Substitutions in a minibinder against a DUF4259 protein

The surface this binder covers is made largely of loops, with a few stretches of helix, and it presents a mix of charged side chains, aromatic rings and exposed backbone. It belongs to a DUF4259 domain-containing protein from Streptomycetaceae. The binder is a helical minibinder of 92 residues. All structures and changes in binding described here are computed, not measured.

Target sequence: MANRTGGNGMGTWGFGVLESDSAQDFIDQVRALPIEGRLTTVTDLLREVAADASVINREFLPEEVIAAVAIVAAVATESRDYAWMDGENFLDAIRGIQPQGQLHDVALVALREVAEGDNSFLLAGWKNDSDRTAMARQVDEIKAVLASA

Starting binder sequence: SLKEEVKKEVEKMSLEEIEKKLKEIKEDLEEYKKELAKDDSPFAGRDDAEANQSLAWIDKALELYEKGEYEKVRWLLVQIIVRYEQMLRRRQ

Predicted starting complex, target first:
Amino acid sequence: MANRTGGNGMGTWGFGVLESDSAQDFIDQVRALPIEGRLTTVTDLLREVAADASVINREFLPEEVIAAVAIVAAVATESRDYAWMDGENFLDAIRGIQPQGQLHDVALVALREVAEGDNSFLLAGWKNDSDRTAMARQVDEIKAVLASA
Amino acid sequence: SLKEEVKKEVEKMSLEEIEKKLKEIKEDLEEYKKELAKDDSPFAGRDDAEANQSLAWIDKALELYEKGEYEKVRWLLVQIIVRYEQMLRRRQ
Repeated sequence: MANRTGGNGMGTWGFGVLESDSAQDFIDQVRALPIEGRLTTVTDLLREVAADASVINREFLPEEVIAAVAIVAAVATESRDYAWMDGENFLDAIRGIQPQGQLHDVALVALREVAEGDNSFLLAGWKNDSDRTAMARQVDEIKAVLASA
Repeated sequence: SLKEEVKKEVEKMSLEEIEKKLKEIKEDLEEYKKELAKDDSPFAGRDDAEANQSLAWIDKALELYEKGEYEKVRWLLVQIIVRYEQMLRRRQ
């Protein structure tokens, strides 16, 4: 992982939706901003993707999209029992942000495009179902949070 | 950021440089997959999946290149290079 994770307890890659260099870079960029800037960045990204999924390969990396969706989901629930929320930088990025109920439908559209479309690496390329299952479980968890809140 | 640096780099590439870069990355990823086959850790499985995904995007980009859709090739190349550079950092 880049400087931020450096192989220190957080630098090991697995099959989590936020376990990529691009997702962590996006989280670092967001948490460097004041709260209003964080919300604007996430909101603009999600609305652009929902309006035109082709921006995923043009303006935003798939991992940036999933990170923005995860932020909306994480602030939508008080539960911290989800593995994809475990990163200290991620928790720092969402600290103080209020639930954004008006963004849930838009985030669900963006999640579908990045997870199920041709515009993402998330579930593509895996040779067997067991390796893909843990990532798919996290996608389903995020979807359920957004749908129930 | 790495993405912004790569965008600027790709903007300056000629069509010949774009095709060469795609083929160079493809060749290295195919070789890296051979090294990953010797690694039985769970994280080698993740890197192998990412290499497969990048190879699929490279094949798509080369197809678009043959069709003359060069703006789309540039967009894909940015994504391909960003992931490749991140992978190179992990391999060290």

Each trial makes one or more substitutions in the parent, meaning the best design so far, and is compared with that parent.

Trial 1. Does W to Q at position 75 affect how the binder binds the target?

Result: It seems to: predicted binding improves greatly. In helix 4 of the binder, tryptophan rests against target R58. Glutamine keeps that contact and adds hydrogen bonds to target R58 and E59, which suggests that this charged loop prefers a polar partner to a large ring. Elsewhere, binder L76 reaches target R58 and binder Q79 reaches target N57, while binder K7 loses its salt bridge to target E59. This variant becomes the parent.

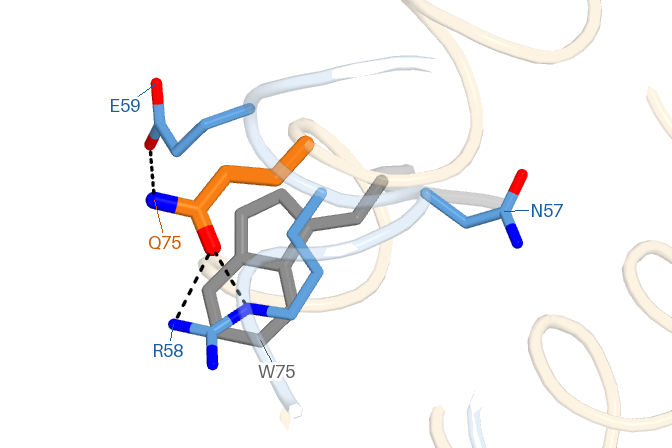
W to Q at position 75 beside target N57, R58 and E59, with the old side chain gray, the new one orange and the target's residues blue. Here and below, any dashes link polar atoms that lie close in one sampled model; the text goes by what most predictions agree on, which may be fewer bonds.

Trial 2. After K to I at position 3 and R to F at position 46, does the binder attach better than before?

Result: No, it is predicted to attach far less well. Binder K3, in helix 1, forms a salt bridge with target E64 and a hydrogen bond to the backbone of target E59; isoleucine only leans on target L61. Binder R46, in helix 3, bonds to the backbone of target G16 and lies against target W126; phenylalanine instead meets target R4, G6 and E19, and the binder sits differently. Neither new side chain can replace the lost polar bonds, but their separate costs are unknown. The parent stays.

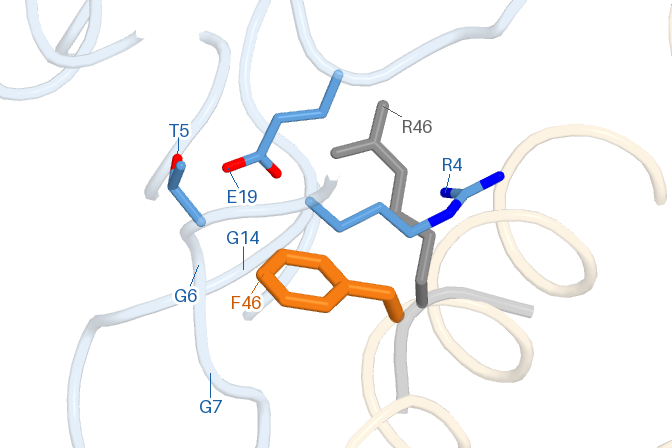
R to F at position 46, with the old binder laid onto the new pose, near target R4, G6, G14 and E19.

Trial 3. Is the variant with E to R at position 50 and K to R at position 72 expected to keep, gain or lose binding?

Result: It is expected to lose a great deal. Binder E50, in helix 3, sits near the similarly charged target E63, and binder K72, in helix 4, grazes target R58. Reversing the charge at position 50 might seem helpful, yet the variant cannot be placed reliably on the target. There are no trustworthy new contacts to explain the loss, and neither substitution is kept.

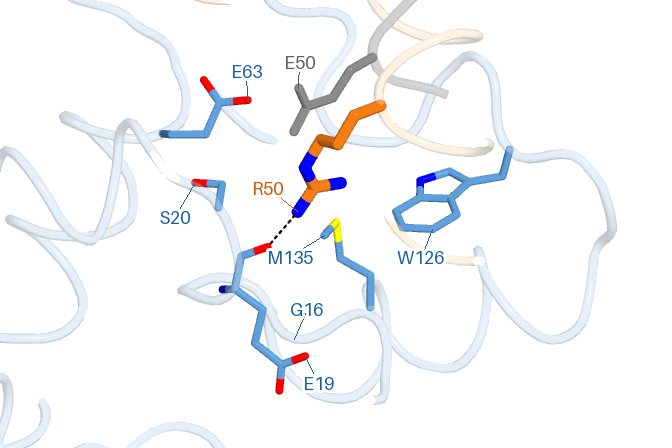
E to R at position 50, with target E19, S20, E63 and W126.

Trial 4. Does K to R at position 3 affect binding?

Result: It seems to: predicted binding weakens sharply. Lysine engages target E64 and the backbone of target E59, whereas the arginine variant has no dependable bound arrangement. Both side chains are positive, so charge alone appears insufficient here, and the size and shape of lysine may matter too. The parent keeps K3.

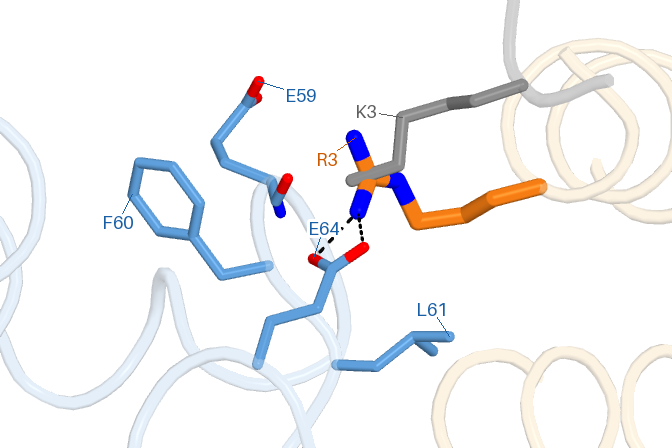
K to R at position 3, with target E59, F60, L61 and E64.

Trial 5. After D to Y at position 48, does the binder attach better?

Result: Yes, it is predicted to attach better. Both side chains, in helix 3, lie against target K127. With tyrosine present, binder L36, A37 and D39 also make backbone hydrogen bonds to that lysine. A plausible reading is that the ring supports the lysine's hydrocarbon stem and helps position it for those bonds. This variant becomes the parent.

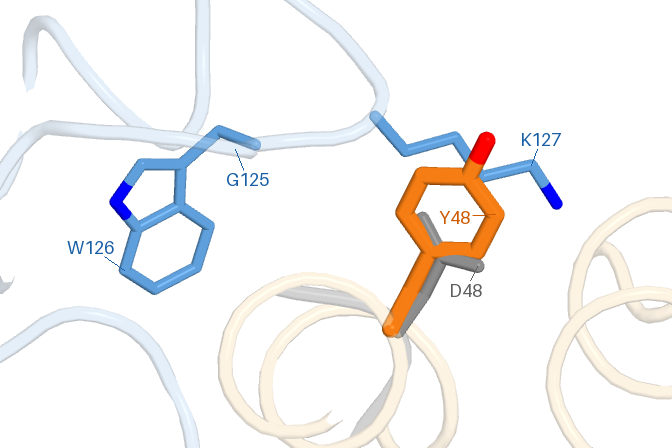
D to Y at position 48, with target G125, W126 and K127.

Trial 6. Is G to S at position 45 expected to preserve, strengthen or weaken binding?

Result: Binding is expected to stay about the same. The binder's glycine, in helix 3, only brushes target W126 and D131. Serine forms a hydrogen bond to target D131, perhaps gaining little more than it gives up in bonds to water. The parent is unchanged.

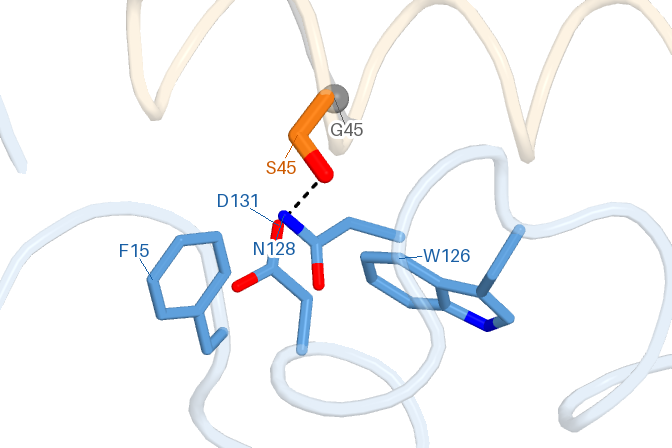
G to S at position 45, with target F15, W126, N128 and D131.

Trial 7. Do K to A at position 3 and R to E at position 46 affect binding?

Result: They seem to: modelled binding weakens greatly. Alanine loses the lysine's links to target E59 and E64. In this parent, binder R46 bonds to the target backbone at G14, G16 and E19 and rests on target W126; glutamate merely touches target G14. A carboxylate cannot donate hydrogen bonds as arginine does, which may contribute, though the two substitutions cannot be judged separately. Neither is carried forward.

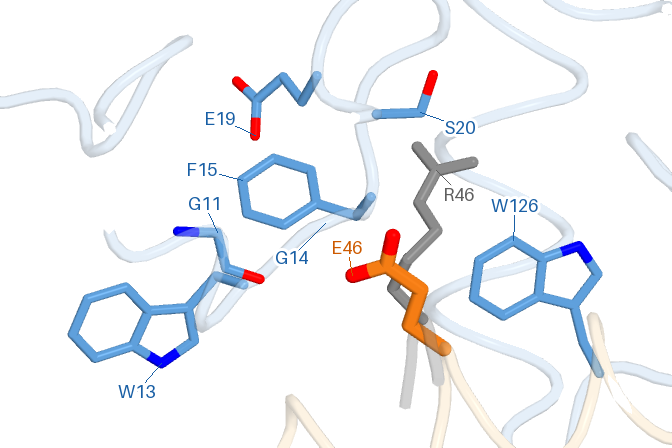
R to E at position 46, with target G14, F15, E19 and W126.

Trial 8. With K to Y at position 3, does the binder attach better than before?

Result: No, it is predicted to attach less well. Tyrosine makes no lasting contact with the target, so the salt bridge to target E64 and the bond to target E59 disappear. Binder Q79 also loses its bond to the backbone of target R58. A neutral ring seems a poor replacement for lysine at this acidic patch. The parent stays.

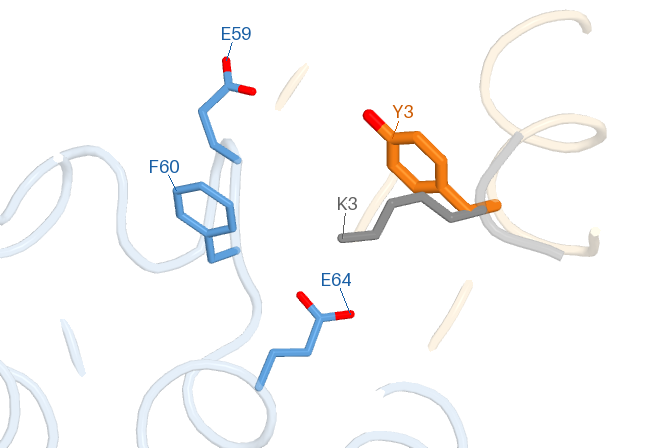
K to Y at position 3, with target E59, F60 and E64.

Trial 9. Should the variant with R to S at position 90 keep, gain or lose binding?

Result: It is predicted to lose binding. Binder R90, in helix 4, forms a salt bridge with target D21. Serine, short and uncharged, touches target R4 instead. The lost charge pair probably explains the decline, which comes despite a new contact between binder R46 and target F15. The parent keeps R90.

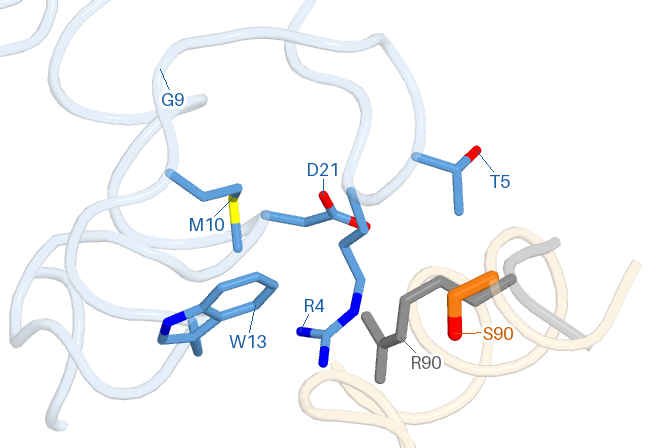
R to S at position 90, with target R4, M10, W13 and D21.

Trial 10. Does Q to N at position 79 affect how the binder binds?

Result: It seems to: computed binding weakens. Binder Q79, in helix 4, fits against target N57, R58 and L61 and bonds to the backbone of R58. Asparagine bonds to the target backbone at both N57 and R58 but stays snug only against L61. The extra hydrogen bond apparently does not make up for the poorer fit. The substitution is dropped.

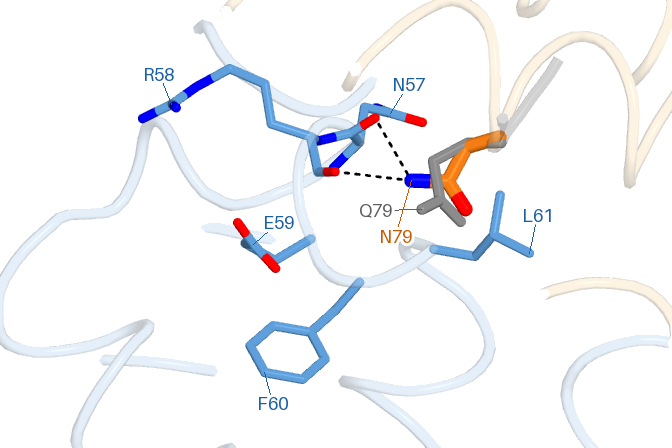
Q to N at position 79, with target N57, R58 and L61.

Trial 11. After D to A at position 40, does the binder attach better?

Result: No, it is predicted to attach about as before. This binder loop position only skims target K127 with either side chain, so its negative charge seems to matter little. Binder K60 gains a contact with target F121 without evident benefit. The parent is unchanged.

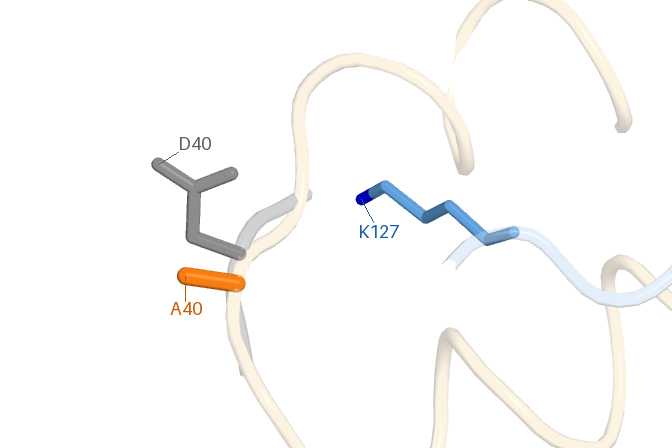
D to A at position 40, with target K127.

Trial 12. Is the variant with K to N at position 3 and Q to R at position 53 expected to keep, gain or lose binding?

Result: A large loss is expected. Asparagine at position 3 gives up the links to target E59 and E64 and finds no stable replacement. At position 53, in helix 3, arginine retains glutamine's bonds to the backbone of target F121 and A124, and binder R83 gains a bond to target N57. The visible losses are at position 3, but that does not show the new arginine to be harmless. The parent stays.

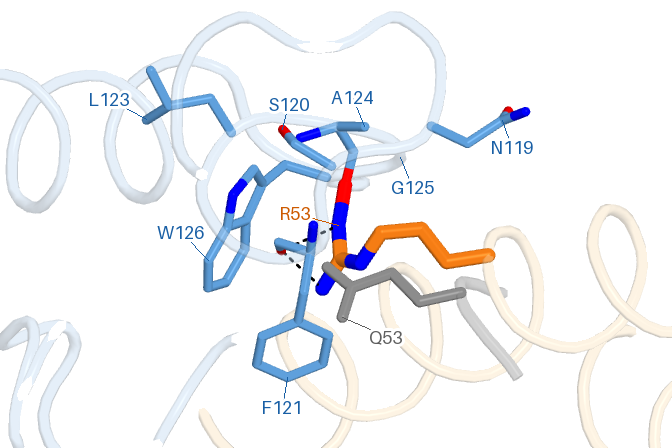
Q to R at position 53, with target F121, A124, G125 and W126.

Trial 13. Does Q to T at position 79 affect binding?

Result: It does not appear to in the prediction. Threonine gives up glutamine's contacts with target R58, but bonds to both the backbone and side chain of target N57 and still fits against N57 and L61. Binder V82 also reaches target L61. Since asparagine fares worse here, the way a short side chain fits probably matters more than its length. The parent keeps Q79.

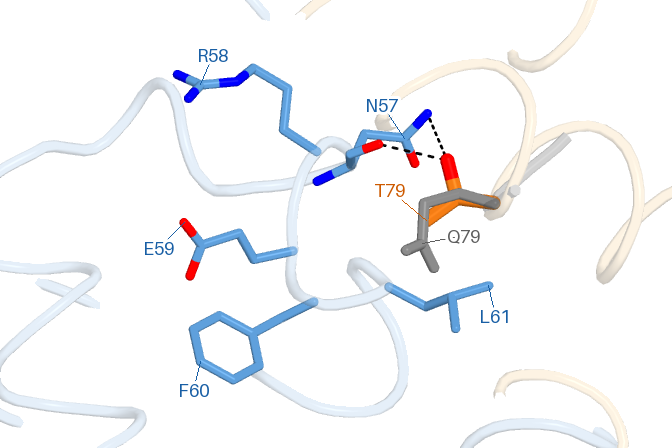
Q to T at position 79, with target N57, R58 and L61.

Trial 14. After Q to D at position 75, does the binder attach better than before?

Result: No, modelled binding is about the same. Aspartate stays against target R58 and exchanges glutamine's hydrogen bond for a salt bridge. Either polar partner seems to suit this arginine, with no clear reward for the charge. The parent keeps Q75.

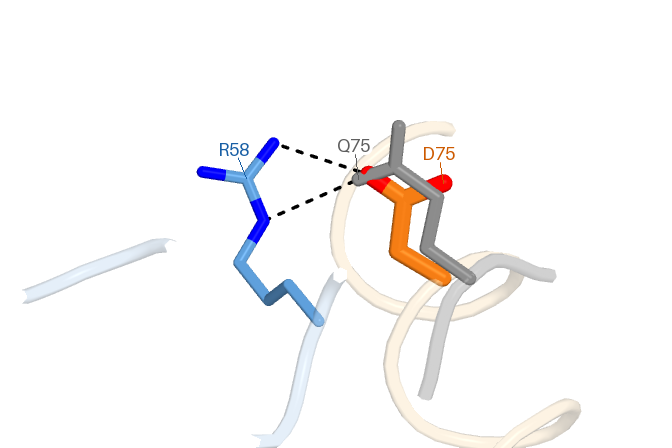
Q to D at position 75, with target R58.

Trial 15. With Q to K at position 79 and R to I at position 83, should the binder keep, gain or lose binding?

Result: It is predicted to lose heavily. In the parent's helix 4, Q79 lies along target N57, R58 and L61, and R83 forms a salt bridge with target E63. Isoleucine cannot make that bridge, and lysine might be repelled by target R58. These remain guesses, because the variant's placement is uncertain and neither substitution is tried alone. Both are dropped.

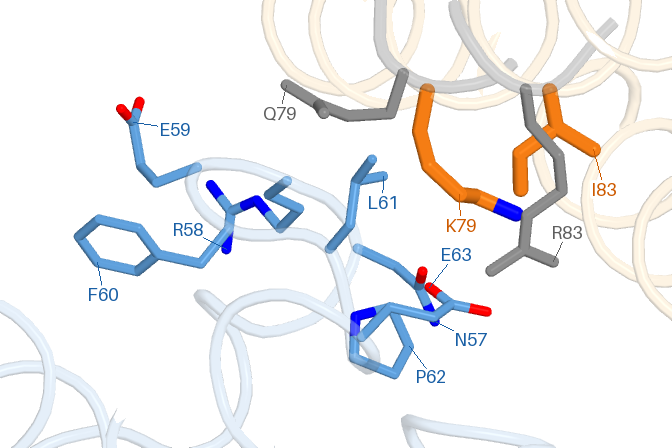
Q to K at position 79 and R to I at position 83, with target N57, R58, L61 and E63.

Trial 16. Does N to L at position 52 affect binding?

Result: It seems to: predicted binding weakens. Binder N52, in helix 3, touches target G125 and bonds to its backbone. Leucine keeps the contact, but its side chain cannot form hydrogen bonds, the likely reason for the decline. The backbone bond from binder A37 to target K127 is lost as well. The parent stays.

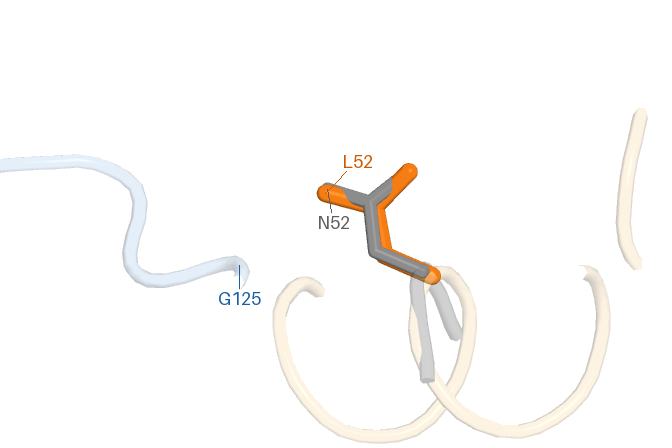
N to L at position 52, with target G125.

Trial 17. After Q to K at position 53, does the binder attach better?

Result: No, it is predicted to attach far less well. Lysine forms a salt bridge with target E63 and lies against target F121 and L122, but gives up glutamine's bonds to the backbone of target F121 and A124. Binder R46 also loses its hold on target G16 and W126. The new charge pair appears to be worth much less than the network it disrupts. The parent keeps Q53.

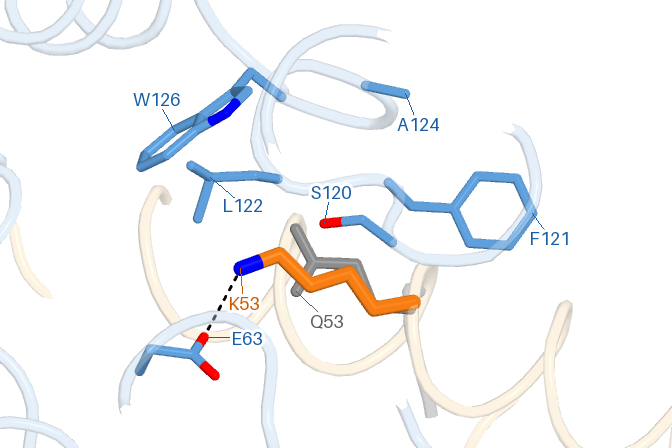
Q to K at position 53, with target E63, F121, L122 and A124.

Trial 18. Is the variant with W to V at position 57 and R to K at position 89 expected to keep, gain or lose binding?

Result: It is expected to gain binding. Valine, in helix 3, touches target N57 and F121 just as tryptophan does, while binder position 89, in helix 4, has no persistent target contact before or after. Binder Q53 newly reaches target L122. The smaller valine may let the helix settle closer, but the contacts explain little and neither substitution can be credited alone. Both are carried forward.

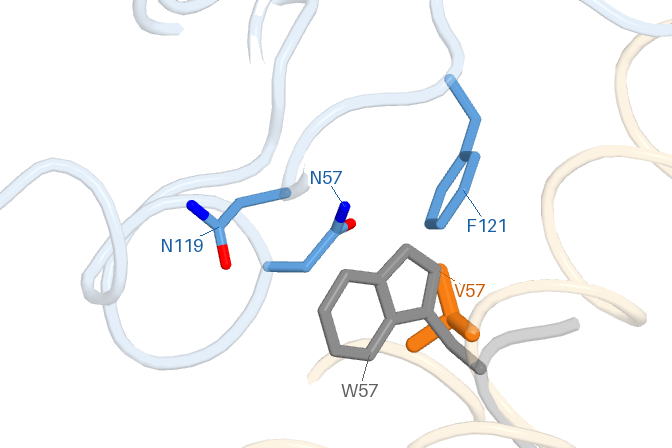
W to V at position 57, with target N57, N119 and F121.

The best design overall comes from trial 18 and is predicted to bind far better than the start, with a confidently modelled interface. It carries D to Y at position 48, W to V at position 57, W to Q at position 75 and R to K at position 89.

Final binder sequence: SLKEEVKKEVEKMSLEEIEKKLKEIKEDLEEYKKELAKDDSPFAGRDYAEANQSLAVIDKALELYEKGEYEKVRQLLVQIIVRYEQMLKRRQ

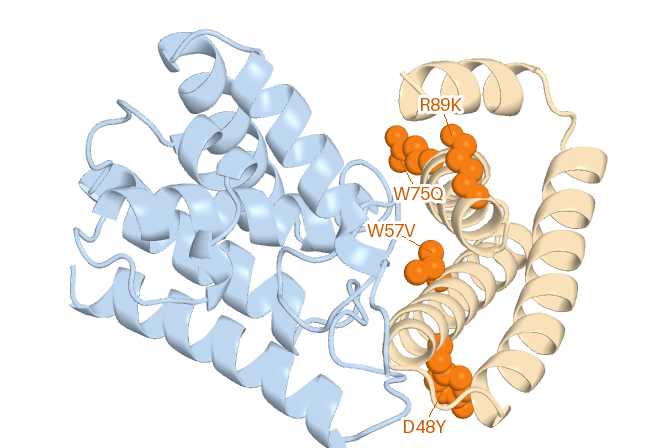
The whole final complex, with the target pale blue, the binder pale orange and the side chains that differ from the start as orange spheres.

The predictions favor a binder that meets the target's acidic residues with well-placed positive charges: lysine in particular at position 3 for target E64, and arginine at position 90 for target D21. Along the target's loops, they favor amides that bond to the backbone, namely binder N52 and Q53. Binder R46, facing the loop around target G16, and binder R83, paired with target E63, also look worth keeping, although each is changed only alongside another substitution.

Beside target R58, the predictions favor glutamine or aspartate at position 75 over tryptophan, and glutamine or threonine at position 79 over asparagine. They favor tyrosine at position 48 against target K127, and binder V57 and K89 as a pair, while serine at 45 and alanine at 40 make little difference. They argue against replacing binder K3, even with arginine, against removing the charge at position 90, and against trading hydrogen bonds to the target's backbone for a hydrophobic contact at position 52 or a salt bridge at position 53.